The target is a VOC family protein from Candidatus Saccharibacteria bacterium.

Target sequence: MLGESTIFATIAVSDIAAGKQFYGETLGLEQTDENPGGVTYTSGTGKLFVYQSPAAGKGQATCAAWNVGDIDAVVADLKQKGVVFEHYEGMPGEWDGDVLVIGNMKAGWFKDPDGNILSVGSTE

Starting minibinder: SEKEEYLFNFYLLRDFFINQAAANPKEAKRLKKIIKYADKVIYLVEELGANPKEMSKKLAKYIEEN

Folding the sequences together gives this model.
């Protein structure tokens, strides 16, 4: 039934050209399809549909999250490509540069051009 | 406000634990306890006026100990 059907995650952006620049070029995700309303990217075994909507960037929850092996290397690479990582004053845990360390976990947050919140994380 | 900033931080960290529990099934039982405590912290600050800075310290300690 539903579980036999293909699923993909969706992220709304206000300007599809800016979205393609961010997700395709800055983040380096591979584009696999495009239609007038949006672009499909792959990342690992997952798929992400980035589409134009005036509702873009209005949520405060994390829209997408990557579980990575070497978060320090991923964060360094993204920073070199111009991604600005968020720093949250008073967040539980300890900041090691742009990476939060809490328990046996590490996390980093950043935003796309519309303020959609994205994250990378690892568990040691 | 300071309260709103702390609440945003708590929600964001709670979301992170939910995502980690989904990505790491071996950690799910432990992380569910942490998520439940984070929800309690949010409730105490948002609805009952608990001091957000003190609750942030308690949440950090709970995570380190579990």
């Amino acid at each position: 039934m539903l579980g036999e059907s293909t699923i993909f995650a969706t992220i709304a952006v206000s300007d599809i050209a800016a979205g393609k620049q961010f997700y395709g070029e800055t983040l380096g995700l591979e584009q696999t399809d495009e239609n007038p309303g949006g672009v499909t990217y792959t990342s690992g075994t997952g798929k992400l549909f980035v589409y134009q909507s005036p509702a873009a960037g209005k949520g405060q929850a994390t829209c997408a999250a990557w579980n990575v092996g070497d978060i320090d290397a991923v964060v360094a690479d993204l920073k070199q490509k111009g991604v600005v990582f968020e720093h949250y004053e008073g967040m539980p845990g300890e900041w090691d540069g742009d990476v939060l360390v809490i328990g046996n976990m590490k996390a980093g947050w950043f935003k796309d051009p519309d303020g959609n919140i994205l994250s990378v994380g690892s568990t040691e | 406000s300071e309260k709103e900033e702390y609440l945003f931080n708590f929600y964001l960290l709670r979301d992170f634990f939910i995502n980690q529990a989904a990505a790491n099934p071996k950690e799910a039982k432990r992380l569910k306890k942490i998520i439940k405590y984070a929800d309690k912290v949010i409730y105490l600050v948002e609805e009952l006026g608990a001091n957000p800075k003190e609750m942030s310290k308690k949440l950090a300690k709970y995570i380190e100990e579990n």

All structures and all changes in binding described here are computed predictions, and none has been checked by experiment.

Step 1 makes two replacements in the binder's first helix, p.Leu13Met/p.Phe17Trp. Leu13 rests against the target's Met91, Pro92 and Ile102, and Phe17 against its Met105. Predicted affinity is lower than for the starting design, which remains the reference, the best design so far. The variant has no reliable modelled pose. Both new residues are hydrophobic, so the difficulty may be one of shape.

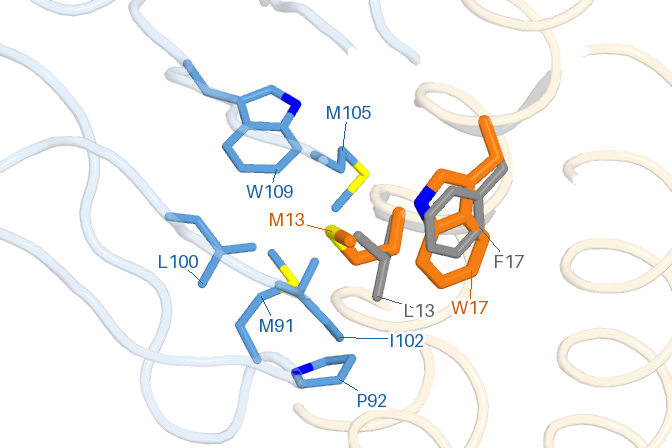
Binder replacements p.Leu13Met/p.Phe17Trp near target Met91, Pro92, Ile102 and Met105, with old side chains gray, new ones orange and target residues blue. Dashes in these pictures mark polar contacts in a single prediction; only those that persist from model to model count as bonds in the text.

In step 2, p.Arg30Glu/p.Ala60Ser, Arg30 of the second helix has no stable target contact, while Ala60 of the third lies on target Pro92. The pair is predicted to be tolerated, without displacing the reference. Ser60 keeps that packing and hydrogen-bonds to the backbone of target Gly93, while Glu30 finds no partner. A new hydrogen bond may only repay the cost of shedding water.

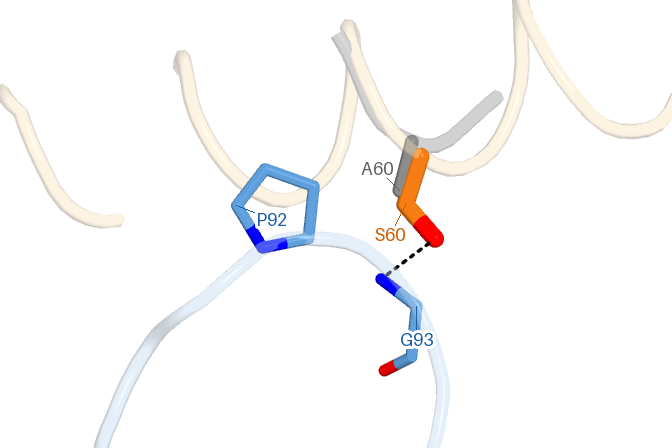
Binder p.Ala60Ser beside target Pro92 and Gly93.

Step 3 is p.Phe10Asn/p.Gln20Glu. In the first helix, Phe10 covers target Pro92, and Gln20 grazes target Asn67 and Gly121 to Thr123. This variant underperforms in silico and cannot be placed with confidence. Losing an aromatic ring against proline could be responsible, as could exchanging an amide for a negative charge.

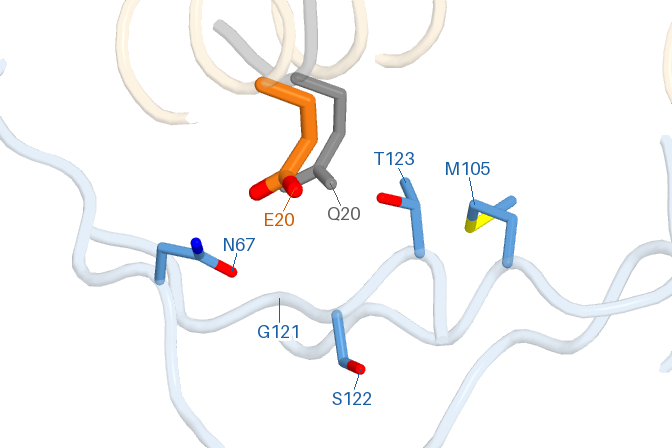
Binder p.Gln20Glu with target Asn67, Met105 and Gly121 to Thr123.

Step 4, p.Leu12Ile/p.Ala60Leu, alters the first-helix leucine that sits against target Tyr88, Met91 and Trp109, along with the alanine on target Pro92. Predicted affinity is essentially unchanged, and the reference stays. Ile12 trades target Met91 for Ile117, and Leu60 extends to target Gly93 and Ile102. Binder Asp15 gains a hydrogen bond to the backbone of target Thr62, but binder Phe10 leaves Pro92, so gains and losses may cancel.

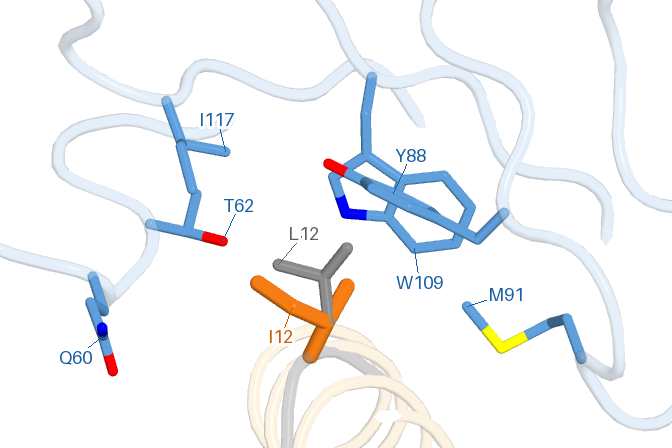
Binder p.Leu12Ile among target Tyr88, Met91, Trp109 and Ile117.

Step 5 combines p.Phe8Leu/p.Leu13Tyr/p.Ala60Val. These binder residues touch, respectively, target Tyr88, the patch of Met91, Pro92 and Ile102, and Pro92 alone. The design is predicted to bind much more weakly, and no dependable pose emerges. Since position 60 has already accepted serine and leucine, suspicion falls more on the ring removed at 8 or the bulky, polar-tipped ring added at 13.

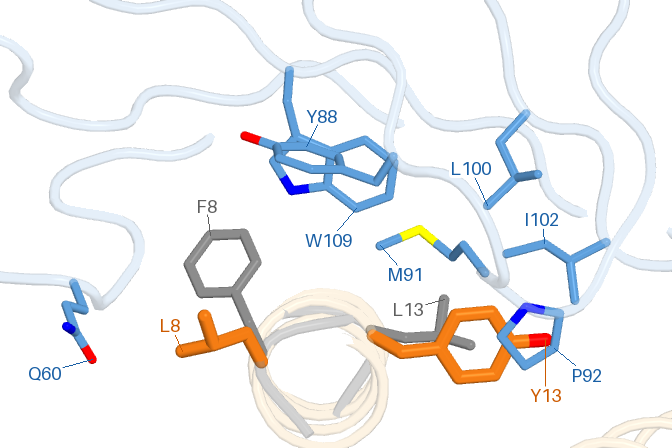
Binder p.Leu13Tyr/p.Phe8Leu near target Tyr88, Met91, Pro92 and Ile102.

For step 6 the replacements are p.Asp15Glu/p.Asn24His. Asp15, in the first helix, only brushes target Ala61, and Asn24, in the following loop, just reaches target Asn67 and Thr123. Predicted affinity is higher, and this becomes the reference. Glu15 packs against target Ala61 and Thr62 and hydrogen-bonds to both the backbone and side chain of Thr62. His24 bonds to Asn67 and leans on Thr123, while binder Asn19 lets go of target Ala65. Both larger side chains seem to bridge gaps, and either could supply the gain.

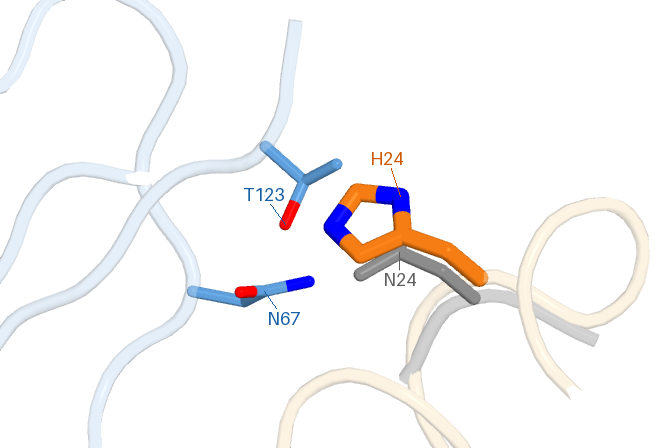
Binder p.Asn24His beside target Asn67 and Thr123.

Step 7 brings p.Leu12Asp/p.Glu27Phe/p.Ser56Phe. Leu12 lies against target Tyr88, Met91 and Trp109, Glu27 of the second helix skims target Asn104 and Thr123, and Ser56 of the third hydrogen-bonds to the backbone of target Gly90. The combination is predicted to be severely damaging, leaving no credible pose. Burying a carboxylate among hydrophobic residues is a likely cost, though Phe56 also gives up a hydrogen-bonding hydroxyl.

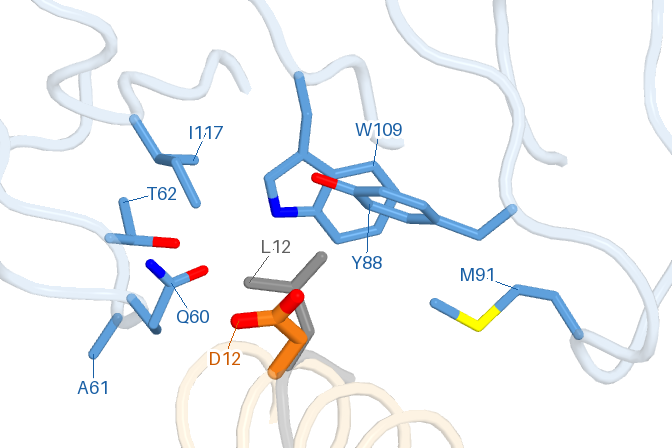
Binder p.Leu12Asp amid target Thr62, Tyr88, Met91 and Trp109.

Step 8 is p.Phe8Lys/p.Phe16Trp/p.Leu59Phe. In the current reference, Phe8 contacts target Gln60, Tyr88 and Ile117. Phe16, in the first helix, lies across the target's strands at Met105, Ala107, Trp109 and Gly121, and Leu59, in the third, meets target Pro92. The variant is predicted to bind worse. Trp16 and Phe59 keep their predecessors' partners, but Lys8 retains only a faint touch on Gln60. Binder Gln20 also loses a hydrogen bond to target Thr123, and binder Ala23 leaves target Asn67. The missing ring at 8 may matter, as may displacement by the larger tryptophan.

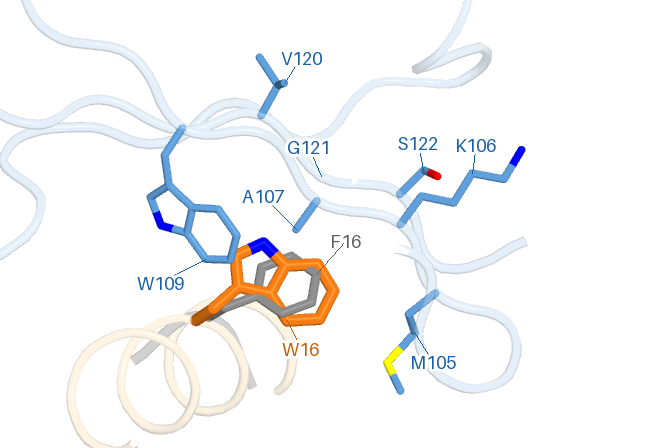
Binder p.Phe16Trp over target Met105, Lys106, Ala107, Trp109 and Gly121.

Step 9, p.Phe17Ile/p.Ile18Val, changes neighbors in the first helix: Phe17 touches target Met105, and Ile18 has no lasting target contact. The design outperforms the reference in silico and takes its place. Ile17 still meets Met105, and Val18 stays off the interface. Binder Gln20 now packs against Met105 too and hydrogen-bonds to the backbone of target Thr123. A smaller residue at 17 may let Gln20 settle closer, although Val18 could contribute indirectly.

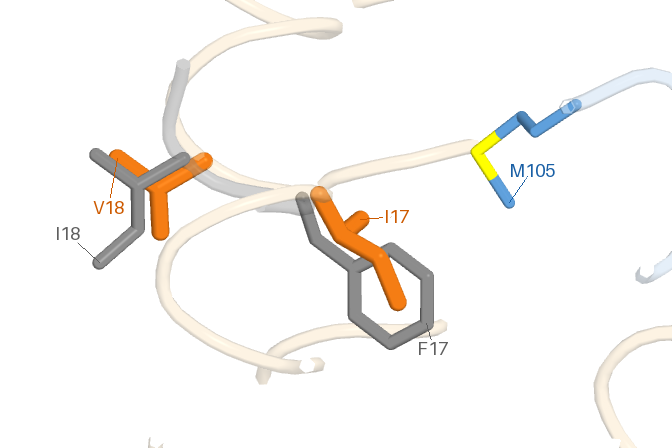
Binder p.Phe17Ile/p.Ile18Val with target Met105.

In step 10, p.Phe8Leu/p.Phe16Tyr/p.Glu27Val, the old residues are the ring on target Gln60, Tyr88 and Ile117, the ring on the strands around target Ala107, and the glutamate near target Asn104. Predicted affinity is far lower, and the pose is uncertain. Tyrosine may force a hydroxyl into a tight nonpolar site, but the simultaneous changes at 8 and 27 prevent a firm attribution.

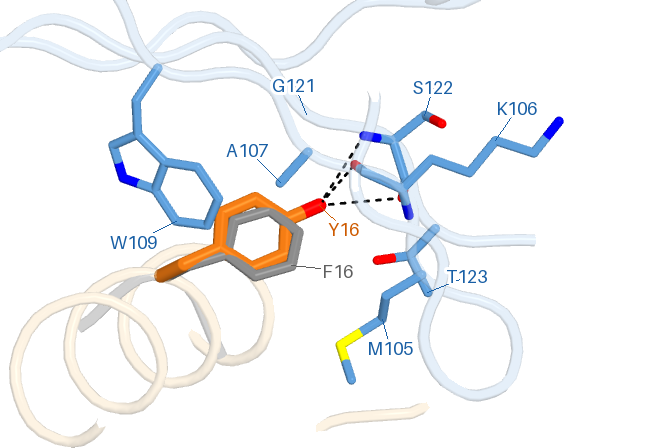
Binder p.Phe16Tyr against target Met105, Ala107, Trp109 and Gly121.

Step 11 introduces p.Leu13Tyr/p.Phe16Trp/p.His24Thr. Leu13 and Phe16 cover adjoining hydrophobic patches, around target Met91 and Ala107, and His24 rests on target Thr123. This design is predicted to bind much worse, with no trustworthy pose. Enlarging two residues on the same helical face plausibly keeps the helix from seating, and shortening 24 may add to the loss.

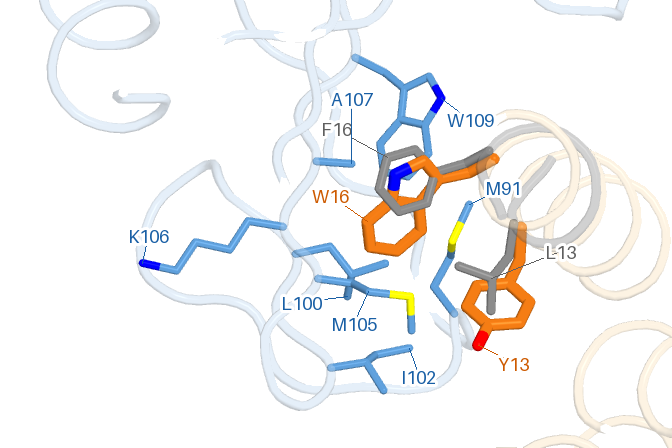
Binder p.Phe16Trp/p.Leu13Tyr near target Met91, Ile102, Met105 and Trp109.

Step 12 pairs p.Phe8Ile/p.Leu12Ile, at residues one helical turn apart that share target Tyr88. It is predicted to bind more weakly. Ile12 keeps target Tyr88, Met91 and Trp109, whereas Ile8 loses target Tyr88 and Ile117 and hardly reaches Gln60. Because Ile12 appears in the tolerated pair of step 4, the lost phenylalanine is the likelier cause.

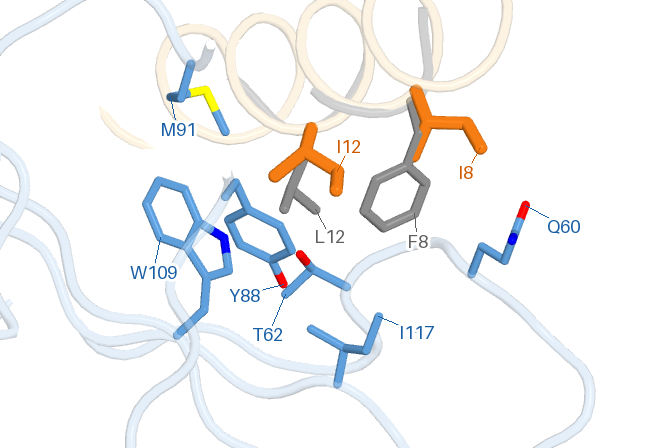
Binder p.Leu12Ile/p.Phe8Ile with target Gln60, Tyr88, Met91, Trp109 and Ile117.

Step 13, p.Phe8Val/p.Leu12Ile/p.Glu64Tyr, changes those two residues again, plus the third-helix glutamate that hydrogen-bonds to the backbone of target Gly103. The variant underperforms heavily in silico. Ile12 holds its contacts, and Tyr64 packs on target Ile102 and Gly103 while bonding to the backbone of Val101. Val8, however, makes no consistent contact. This suggests that position 8 needs reach as well as hydrophobicity, though Tyr64 may carry its own cost.

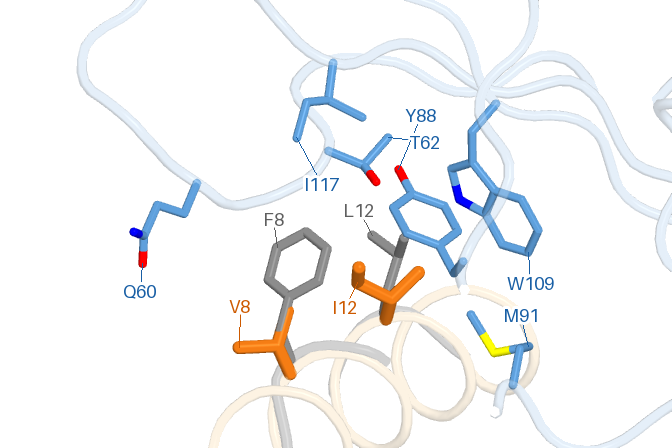
Binder p.Leu12Ile/p.Phe8Val with target Gln60, Tyr88, Met91, Trp109 and Ile117.

Step 14 is p.Phe10Leu/p.Gln20His. Phe10 lies on target Pro92, while Gln20 now packs against target Met105 and Ser122 and bonds to the backbone and side chain of Thr123. Predicted affinity is sharply lower, and no pose can be relied on. A rigid histidine may be unable to copy glutamine's hydrogen bonds. As in step 3, positions 10 and 20 change together, so their roles cannot be separated.

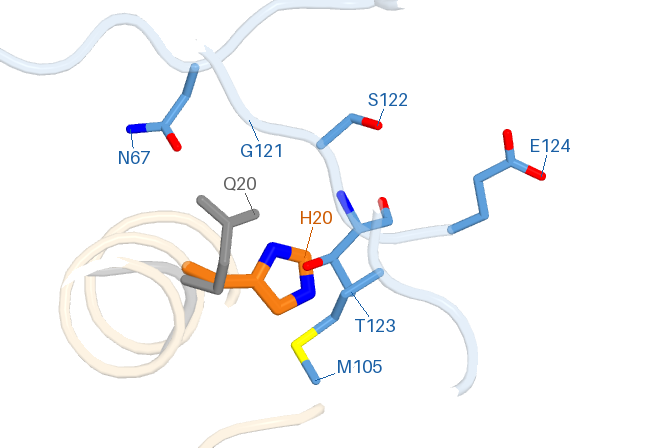
Binder p.Gln20His, laid onto the earlier design's pose, near target Met105, Ser122 and Thr123.

In step 15, p.Tyr6Ser/p.Glu27Tyr, Tyr6 of the first helix touches target Gly90, and Glu27 skims target Asn104 and Thr123. The replacements are predicted to be tolerated, and the reference is kept. Ser6 loses its contact, while Tyr27 packs on target Thr123 and Glu124 and bonds to the latter's backbone. Either both changes matter little, or one offsets the other.

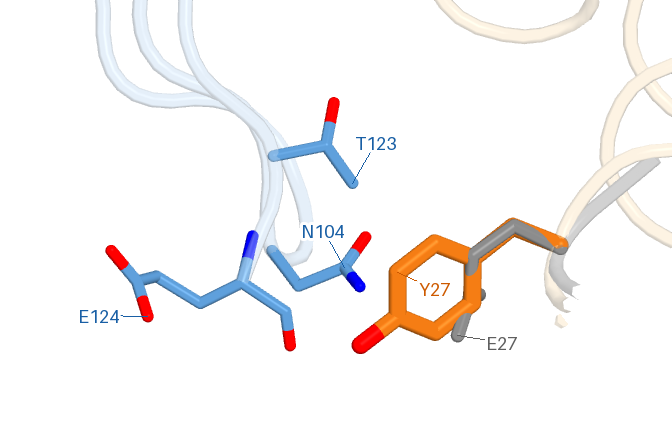
Binder p.Glu27Tyr beside target Asn104, Thr123 and Glu124.

Step 16 makes p.Asn9His/p.Leu12Gln. Asn9, in the first helix, bonds to the backbone of target Glu89 and touches Met91, and Leu12 sits against target Tyr88, Met91 and Trp109. The pair is predicted to be damaging. His9 packs on target Tyr88, Gly90 and Met91 but lacks the hydrogen bond. Gln12 makes only glancing contacts, and binder Leu13 slips off Met91. A polar residue at 12 probably suits this hydrophobic patch poorly, and the lost bond may also count.

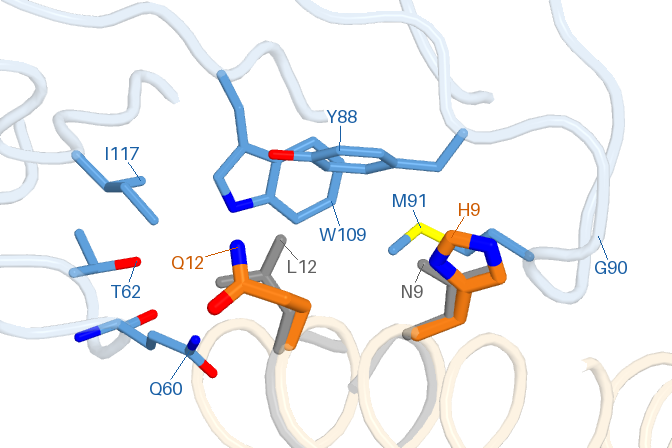
Binder p.Leu12Gln/p.Asn9His near target Tyr88, Gly90, Met91 and Trp109.

Step 17, p.Leu13Gln/p.Phe16Gln, replaces the leucine on target Met91, Pro92 and Ile102 and the phenylalanine on target Met105 to Ala107, Trp109 and Gly121. The design is predicted to bind far more weakly and yields no convincing pose. Two amides probably cannot replace the nonpolar surface buried here.

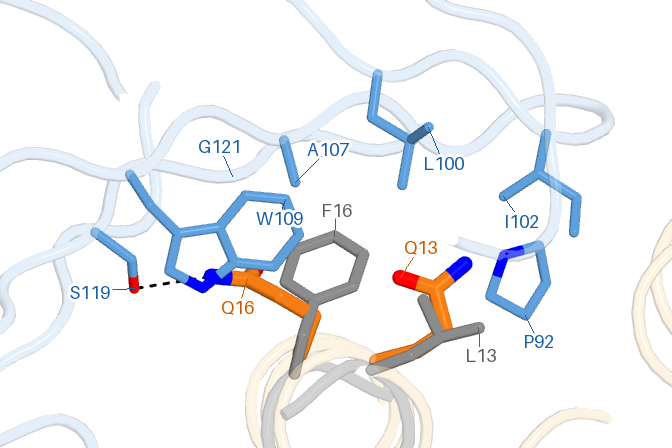
Binder p.Phe16Gln/p.Leu13Gln near target Pro92, Ile102, Ala107 and Trp109.

Step 18 combines p.Tyr6Glu/p.Glu15Asp/p.Ala23Gly in the first helix. Tyr6 touches target Gly90, Glu15 hydrogen-bonds to target Thr62, and Ala23 meets target Asn67. Predicted affinity is lower. Glu6 still reaches Gly90, but Asp15 loses its hold, Gly23 scarcely contacts Asn67, and binder Phe8 leaves target Gln60. As step 6 also suggests, aspartate may be too short to bond dependably with Thr62. Glycine could additionally loosen the helix.

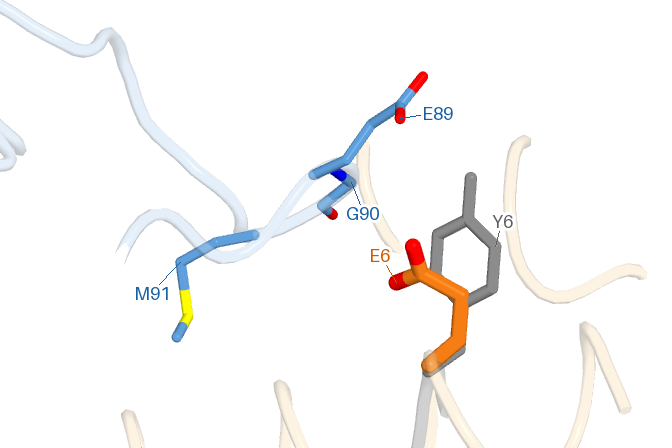
Binder p.Tyr6Glu beside target Glu89, Gly90 and Met91.

Step 19 is p.Glu27Gln/p.Ala28Lys/p.Leu48Lys. Glu27 lightly touches target Asn104 and Thr123, while neighboring Ala28 and the loop residue Leu48 have no regular target contact. The set is predicted to be advantageous and becomes the reference. Gln27 hydrogen-bonds to target Asn104 and the backbone of Glu124, and neither lysine engages the target. An amide can donate hydrogen bonds and avoids placing negative charge near Glu124, which may explain the gain, although the lysines also change the binder's overall charge.

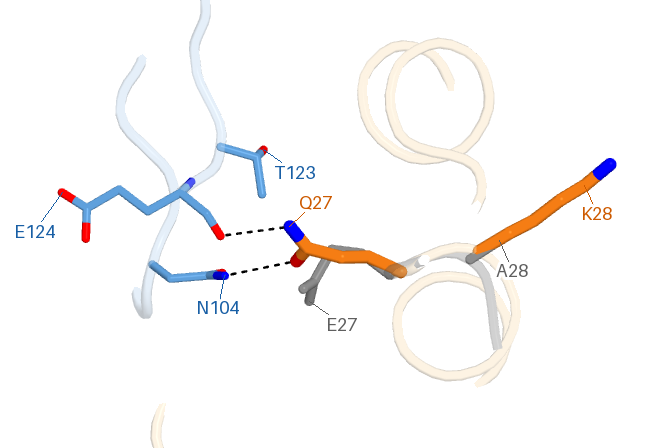
Binder p.Glu27Gln/p.Ala28Lys with target Asn104, Thr123 and Glu124.

The best design overall carries p.Asp15Glu/p.Phe17Ile/p.Ile18Val/p.Asn24His/p.Glu27Gln/p.Ala28Lys/p.Leu48Lys, from steps 6, 9 and 19. It has a confidently modelled interface and is predicted to bind much more tightly than the starting design.

Final minibinder: SEKEEYLFNFYLLREFIVNQAAAHPKQKKRLKKIIKYADKVIYLVEEKGANPKEMSKKLAKYIEEN

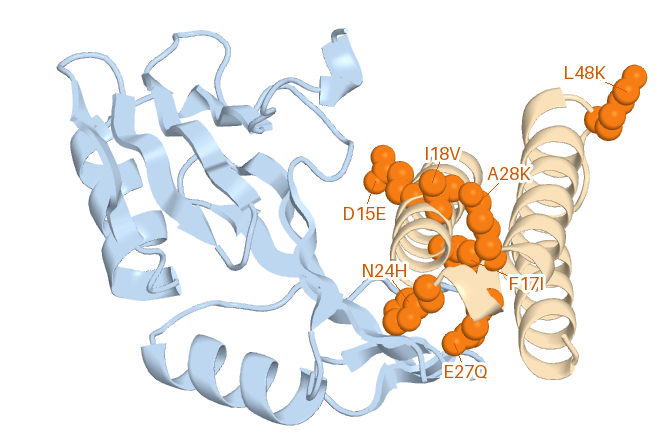
The whole final complex, with the target pale blue, the binder pale orange and side chains that differ from the start as orange spheres.

The predictions favor a binder that keeps a well-fitted hydrophobic face on its first helix. That means Phe8 against target Tyr88 and Ile117, leucine or perhaps isoleucine at 12 against target Tyr88 and Trp109, Leu13 on target Met91, Pro92 and Ile102, and Phe16 across the strands at target Ala107. Phe10 on target Pro92 and the compact Ile17 on target Met105 complete this face, with the third helix adding cover over Pro92 and Ile102.

Around it, they favor polar side chains that can reach their partners: binder Asn9 to the backbone of target Glu89, Glu15 to target Thr62, His24 against and Gln20 bonded to target Thr123, and Gln27 to target Asn104 and Glu124. Binder positions 6 and 60 appear more forgiving. The predictions argue against removing the ring at 8, putting polar residues at 12, 13 or 16, enlarging 13 or 16, and shortening 15. Since every replacement is made alongside others, each of these preferences remains an inference.